Interviewer: The target is odorant binding protein 9 from Sirex: MEKLRLVIILTLCFQTILIRAKLPDWVPPDIIELVAEDKKRCMDEHKVDQATIDKADNGDIPNEQNIKCYMHCMMESFSVIDENGEIEEETFVGFLPEQFQTKARQSLSACANKGGADPCDKLYNTMMCFIPLAPELWYVL

The starting nanobody, numbered sequentially along its chain, is: QVQLQESGGGLVQPGGSLRLSCAASGTNISNHIVGWYRQAPGKERELVASILTPRKTKYAESVEGRFTISRDNVKNTLYLQMNSLKPEDTAMYYCRDVWRGSWGQGTQVTVSS

In silico complex, binder last:
């Protein structure tokens, strides 16, 4: 009984932390505050909940328009991608630590010119190419 | 070794202006996420302004329209222009390079008659 209660309490605490602790350890916690307003706007606009964002953060991106457009909305809010789904490479790698930027450039370049039915789908296709090449660099806020 | 050095703080009257500088050495901050934070006595450190990308800046609501963040890539220096200063702006101001985890030592801003 006491051991089971302790496990339940620890699980509840870890799930609260997991809402924000799904990000890689090298992502500074400051970035959560910096993006919070745009995150709320993009979640509301595209009807996306945190559970779906957590799946995408883990590399399991549902092929559904709402999460694809959420990711596009977030990237466009910071000028990482334009309205046509074209990624600005130097801005993209600027959201990564310096030691990862070379691999990120190479991986993104290898995924260049992916098409799609719309800018959100184009981004999705680019990321589905990128994630296998550099899975340790992937995260979604 | 990365170093951030703040300067330009001081005592100023309400309505006055100050320009804070943060000189970076040991790294080039031109493509980094950088910002200014402040901490008043007895309060938590709070975001004042940040440059997230070359075209995206963020401001705390309390300073929007009064403060301007900018970066000089030639001098490798981050600035905070502070206009229409209020007593509530009294704090220690810190420069930060977000991805490097670096903080400066701080520069005191005091707004008082």
């Amino acid at each position: 009984m006491e051991k089971l209660r302790l496990v339940i309490i620890l699980t509840l605490c870890f799930q609260t932390i997991l809402i924000r602790a799904k990000l890689p350890d090298w992502v500074p916690p400051d970035i959560i505050e910096l993006v919070a307003e745009d995150k709320k706007r993009c979640m509301d606009e595209h009807k996306v909940d945190q559970a779906t964002i957590d799946k995408a953060d883990n590399g399991d991106i549902p092929n559904e328009q709402n999460i694809k457009c959420y990711m596009h909305c977030m990237m466009e809010s910071f000028s990482v991608i334009d309205e046509n789904g074209e990624i600005e490479e130097e801005t993209f790698v600027g959201f990564l630590p310096e030691q990862f930027q070379t691999k990120a450039r190479q991986s993104l370049s290898a995924c260049a010119n992916k098409g799609g039915a719309d800018p959100c789908d184009k981004l999705y296709n680019t990321m589905m190419c990128f994630i296998p090449l550099a899975p340790e660099l992937w995260y979604v806020l | 070794q990365v170093q951030l050095q703040e300067s330009g703080g001081g005592l100023v009257q309400p309505g006055g202006s100050l320009r804070l500088s943060c000189a970076a050495s040991g790294t080039n901050i031109s493509n980094h996420i950088v910002g200014w934070y402040r901490q008043a006595p007895g309060k938590e450190r709070e975001l004042v302004a940040s440059i997230l990308t070359p075209r995206k800046t963020k401001y705390a609501e309390s300073v929007e329209g009064r403060f301007t963040i900018s970066r000089d890539n030639v001098k490798n220096t981050l600035y905070l222009q502070m206009n229409s200063l209020k007593p509530e702006d009294t704090a220690m101001y810190y420069c930060r390079d977000v991805w490097r985890g670096s903080w400066g030592q701080g520069t005191q801003v005091t707004v008082s008659s």

Designer: All structures and outcomes here are model predictions, untested by experiment.

Interviewer: Would the binder changes L52->D and W99->Y hurt its grip?

Designer: Yes, predicted binding weakens greatly, and the model finds no reliable placement. L52 in CDR2 rests against the target's L34 and F78, while W99 in CDR3 covers a hydrophobic patch including target P28, F95 and L96. Losing that nonpolar contact could explain it, though either change may be responsible.

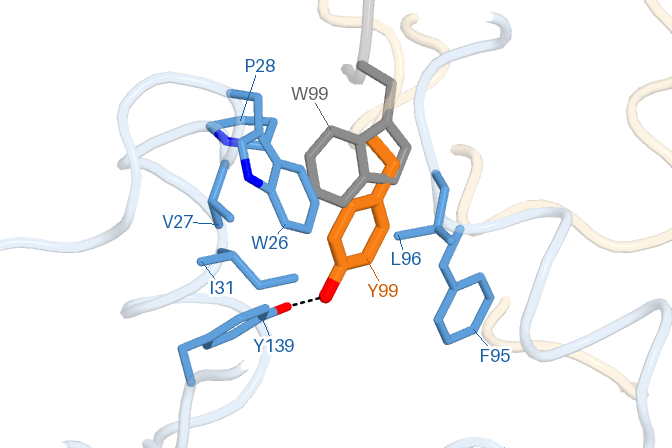
W99->Y near target W26, P28, F95 and L96, with the old side chain gray, the new one orange and target residues blue. In every panel, a dashed line is a polar contact in that particular model; a bond that most other predictions lack is treated as absent in the text.

Interviewer: True or false: with N31->K and T53->I, it binds less well than the template, our best design so far.

Designer: True, in the prediction. Position 31 in CDR1 only grazes the target either way. T53 hydrogen-bonds to the backbone of target F78, which isoleucine's side chain cannot do, and I53 instead meets target G94 and F95. The bulkier replacement may fit poorly.

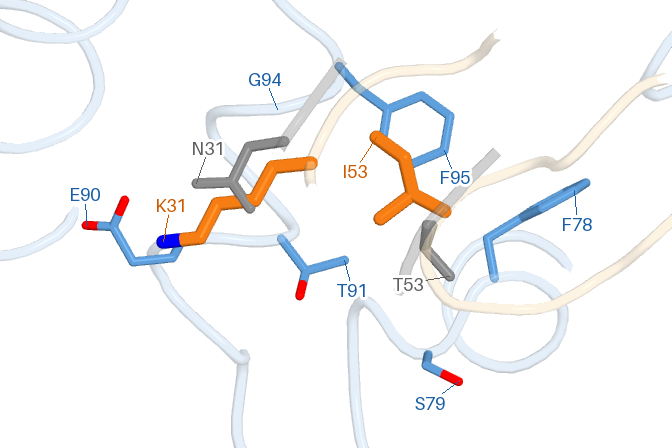
T53->I and N31->K near target F78, E90, G94 and F95.

Interviewer: How does V98->R affect recognition?

Designer: Predicted recognition suffers badly, with no dependable pose. V98 in CDR3 sits against target P28 and D30. Arginine might seem a good partner for that aspartate, but it is probably too long for the space.

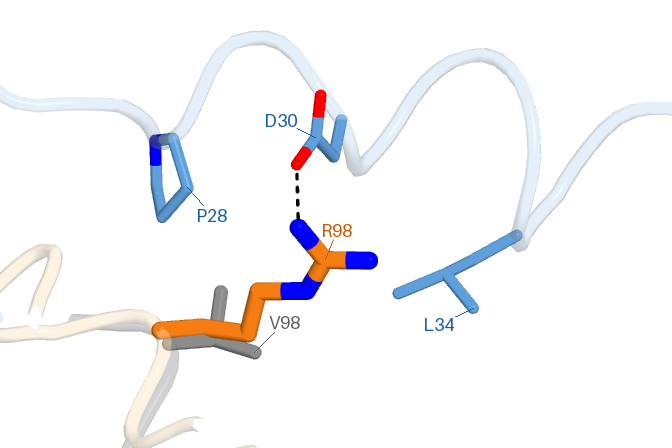
V98->R near target P28, D30 and L34.

Interviewer: Would R55->Q with R96->V hurt?

Designer: Yes, binding is expected to weaken, and the pose becomes uncertain. R55 only brushes target S79, whereas R96 forms a salt bridge with target D30. Leaving that acid without its partner is the likelier cause.

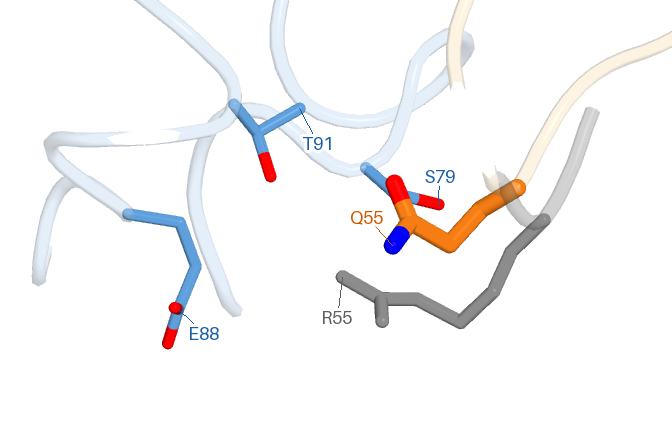
R55->Q near target S79, E88 and T91.

Interviewer: True or false: N31->S, T53->I and R96->W together bind less well than the template.

Designer: True, far less well by prediction, with no trustworthy pose. N31 contributes little contact, but the other changes remove the hydrogen bond to target F78 and the salt bridge to target D30. Their separate costs are unknown.

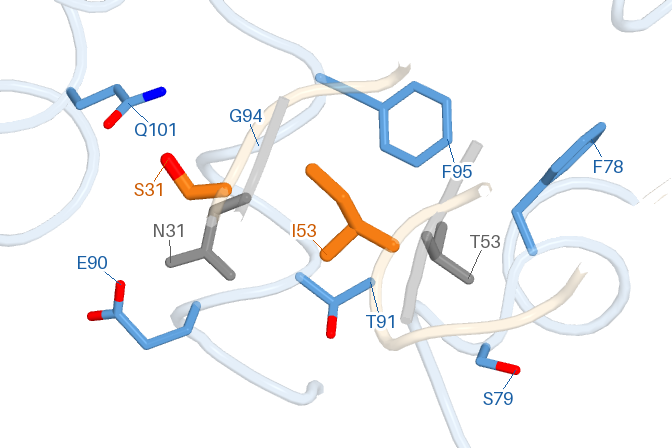
T53->I and N31->S near target F78, E90, G94 and F95.

Interviewer: Can you help me understand the effect of R96->H with W99->I?

Designer: Predicted recognition improves, making this the new template. H96 hydrogen-bonds to target D30 in place of the salt bridge, although framework Y37 loses its bond to that acid. I99 gives up tryptophan's wider reach and its hydrogen bond to target G94, but keeps target P28, F95, L96 and P97. Smaller side chains may seat CDR3 more comfortably, though neither change can claim the gain alone.

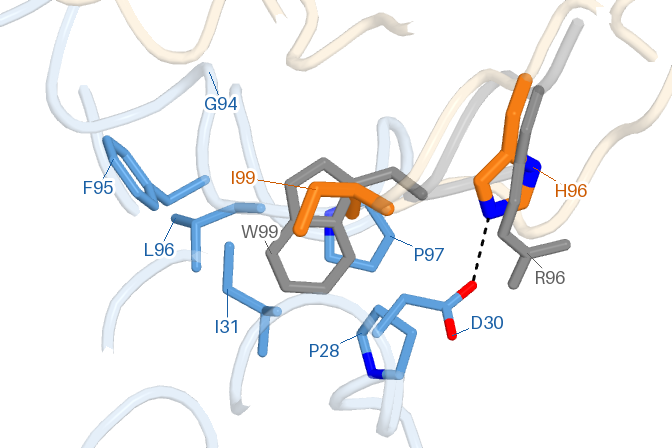
W99->I and R96->H near target P28, D30, F95, L96 and P97.

Interviewer: Would T53->G and K56->R loosen the grip?

Designer: No, modelled binding holds about steady, so the template stays. Glycine gives up threonine's hydrogen bond and packing around target F78. R56 keeps the salt bridge to target D38 and adds a hydrogen bond to target S77's backbone. Binder P54 gains contact with target S79, while K58 loses its bridge to D38. Gains and losses seem to cancel.

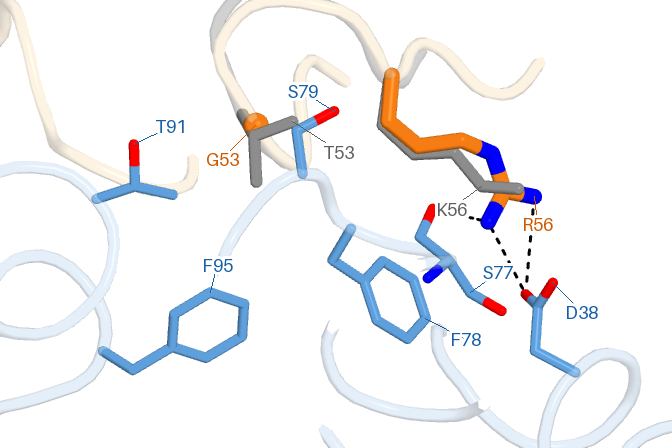
K56->R and T53->G near target D38, S77 and F78.

Interviewer: True or false: S50->D with P54->R binds less well.

Designer: True, the model says, even though R54 gains a salt bridge to target E88. D50 presses a charge against the target's hydrophobic L34, and losing proline may loosen CDR2. Either could outweigh the bridge.

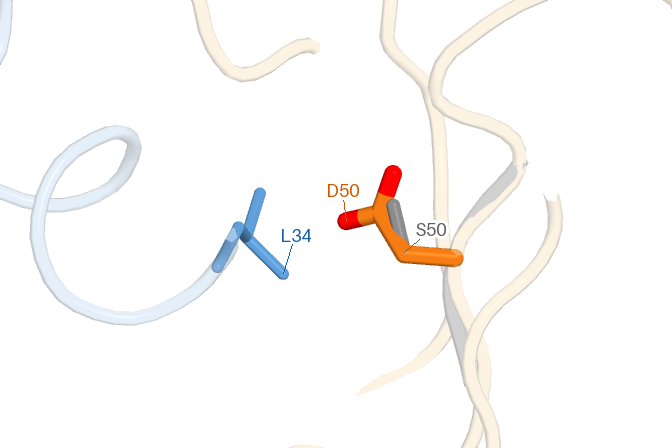
S50->D beside target L34.

Interviewer: What does I33->W do to recognition?

Designer: It suffers greatly in the prediction. I33 in CDR1 touches target F95, and tryptophan reaches target I31 and L34 as well. But binder H96 and V98 lose target D30, and K58 loses its bridge to target D38. The large ring seems to push its neighbours out of position.

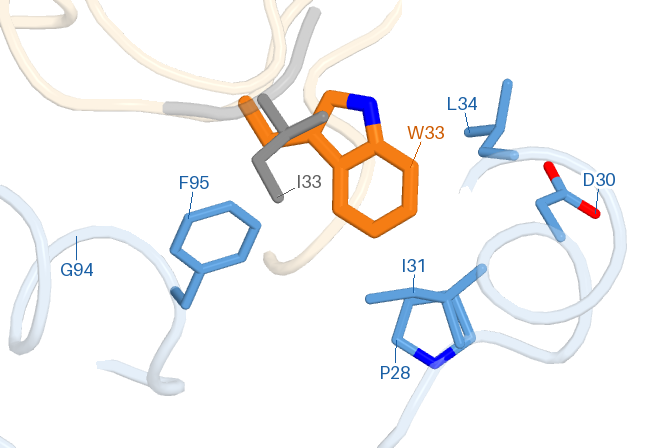
I33->W near target I31, L34 and F95.

Interviewer: Would K56->R, K58->I and H96->R hurt?

Designer: Yes, predicted binding falls sharply, with no convincing placement. K58->I removes a salt bridge to target D38, and H96->R replaces the histidine bonded to target D30. Arginine has been tolerated at both 56 and 96, so the combination may matter.

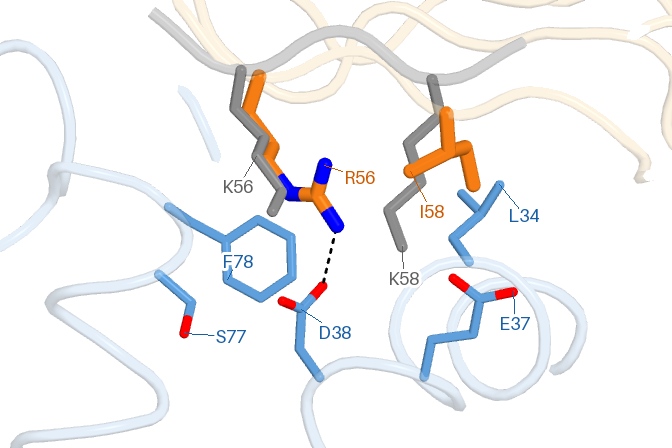
K56->R and K58->I near target L34, E37, D38 and F78.

Interviewer: True or false: I33->V, S50->N and R100->F bind less well than the template.

Designer: True, as modelled. V33 still touches target F95, and N50 leans on target L34. F100 lies against target P97 and E98 but loses arginine's hydrogen bond to target L96's backbone. Binder V98 and I99 also shed contacts, suggesting a less snug CDR3.

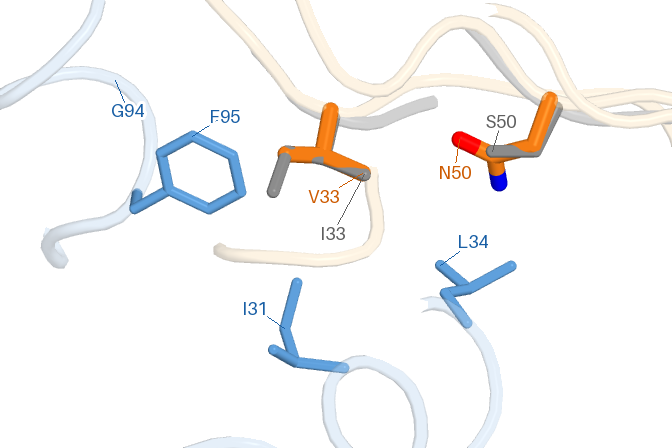
I33->V and S50->N near target I31, L34 and F95.

Interviewer: What about recognition with T53->G, K56->R and K58->I?

Designer: It is predicted to improve, and this becomes the template. G53 makes little contact, R56 bridges to both E37 and D38 on the target, and I58 rests on target L34. The first two changes were neutral as a pair, so K58->I makes the difference in this setting. Isoleucine plausibly suits the leucine while leaving the acids to R56.

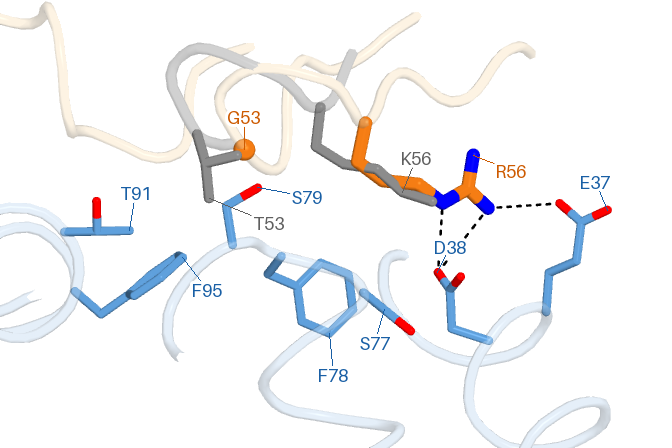
K56->R and T53->G near target E37, D38 and F78.

Interviewer: Would N31->K, H32->T and R56->K hurt?

Designer: Yes, binding is expected to weaken. K31 loses the hydrogen bond that N31 now makes to target E90's backbone, while position 32 remains marginal. K56 keeps target D38 but loses E37, perhaps because lysine's tip spans less than arginine's.

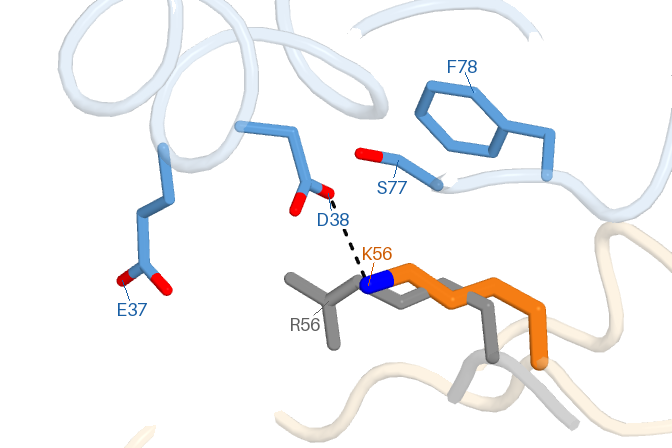
R56->K near target E37, D38 and F78.

Interviewer: True or false: T27->D, G53->D and I99->Y bind less well.

Designer: True, with a large predicted loss and no settled pose. The aspartates would lie near the target's acidic E98 and hydrophobic F78, respectively, both unpromising neighbours. Tyrosine also replaces I99 against target F95, L96 and P97, so the blame is unclear.

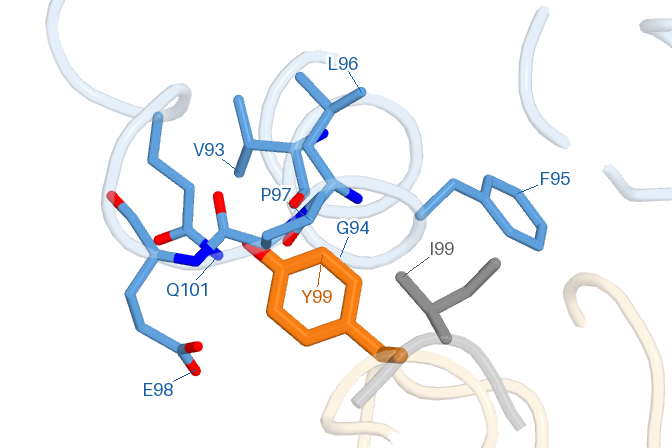
I99->Y, laid onto the earlier design's pose, near target F95, L96 and P97.

Interviewer: How do P54->K and I99->E affect recognition?

Designer: Predicted recognition suffers severely, and the binder cannot be placed with confidence. The proline against target S79 is gone, and glutamate brings a charge to the hydrophobic patch at target F95 and L96, which is probably costly.

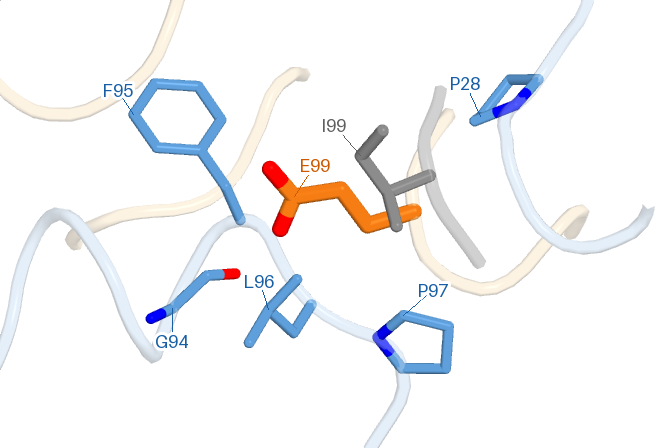
I99->E near target F95, L96 and P97.

Interviewer: Would H32->G hurt the grip?

Designer: No, predicted binding improves greatly, giving a new template. Both histidine and glycine only skim the target near G94. Binder I33 gains target I31 and V98 gains target P28, while N31 and R100 lose hydrogen bonds. These contacts don't explain so large a gain, but glycine may let CDR1 settle into a better shape.

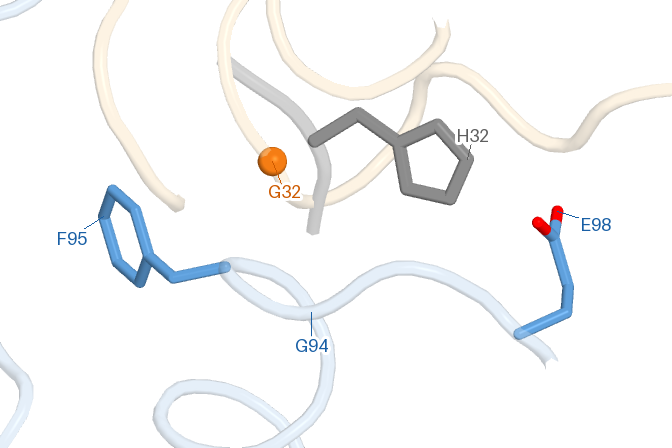
H32->G near target G94, F95 and E98.

Interviewer: True or false: T27->D, I33->L and R100->E bind less well.

Designer: True, far less well in the model. R100 forms a salt bridge with target E98, whereas D27 and E100 both put negative charge beside it, making repulsion a likely contributor. L33 also trades target F95 for L34.

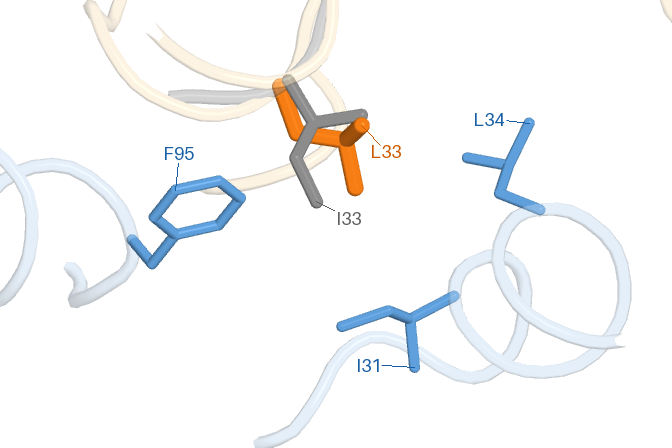
I33->L near target I31, L34 and F95.

Interviewer: What is the effect of I33->Y, S50->G and P54->D on recognition?

Designer: It is predicted to suffer heavily, with no reliable pose. Tyrosine may crowd the space by target I31 and F95, as tryptophan seemed to. Aspartate replaces a proline nestled against target S79 and T91, while S50 has little contact to lose.

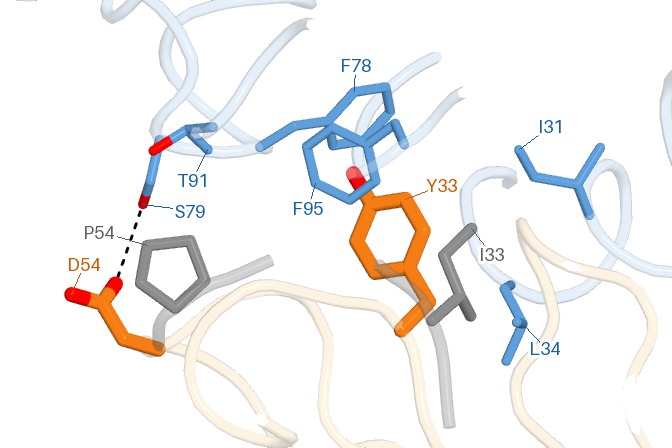
I33->Y and P54->D near target I31, S79, T91 and F95.

Interviewer: Which design is best overall?

Designer: The one carrying H32->G, T53->G, K56->R, K58->I, R96->H and W99->I. Its modelled interface is confident, and it is predicted to bind far better than the start.

Its sequence is: QVQLQESGGGLVQPGGSLRLSCAASGTNISNGIVGWYRQAPGKERELVASILGPRRTIYAESVEGRFTISRDNVKNTLYLQMNSLKPEDTAMYYCHDVIRGSWGQGTQVTVSS

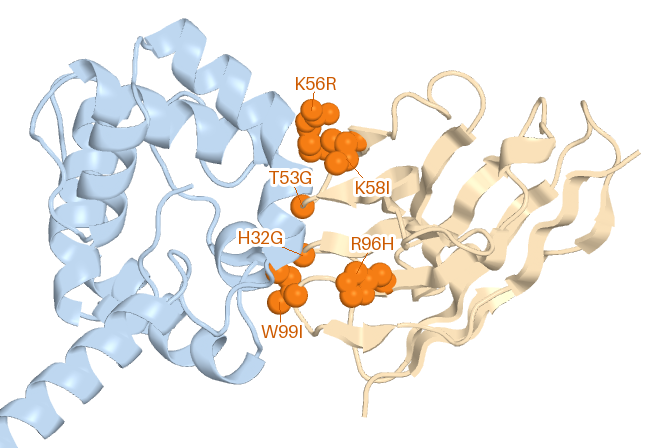
The whole final complex, target pale blue and binder pale orange, with side chains that differ from the start as orange spheres.

Interviewer: What does this target want from a binder?

Designer: The predictions favor compact hydrophobic side chains on its nonpolar surface: binder I33 and I99 around target F95, L52 against L34 and F78, and V98 against P28. The target's acids suit positive or hydrogen-bonding partners, with R56 for E37 and D38, R100 for E98, and H96 for D30. Glycine is favored at binder position 32 and proline at 54, as is isoleucine at 58 when G53 and R56 accompany it.

The predictions argue against tryptophan at 33 and arginine at 98. Less certainly, since those changes come in groups, they also disfavor acidic side chains beside target E98 or against its hydrophobic patches.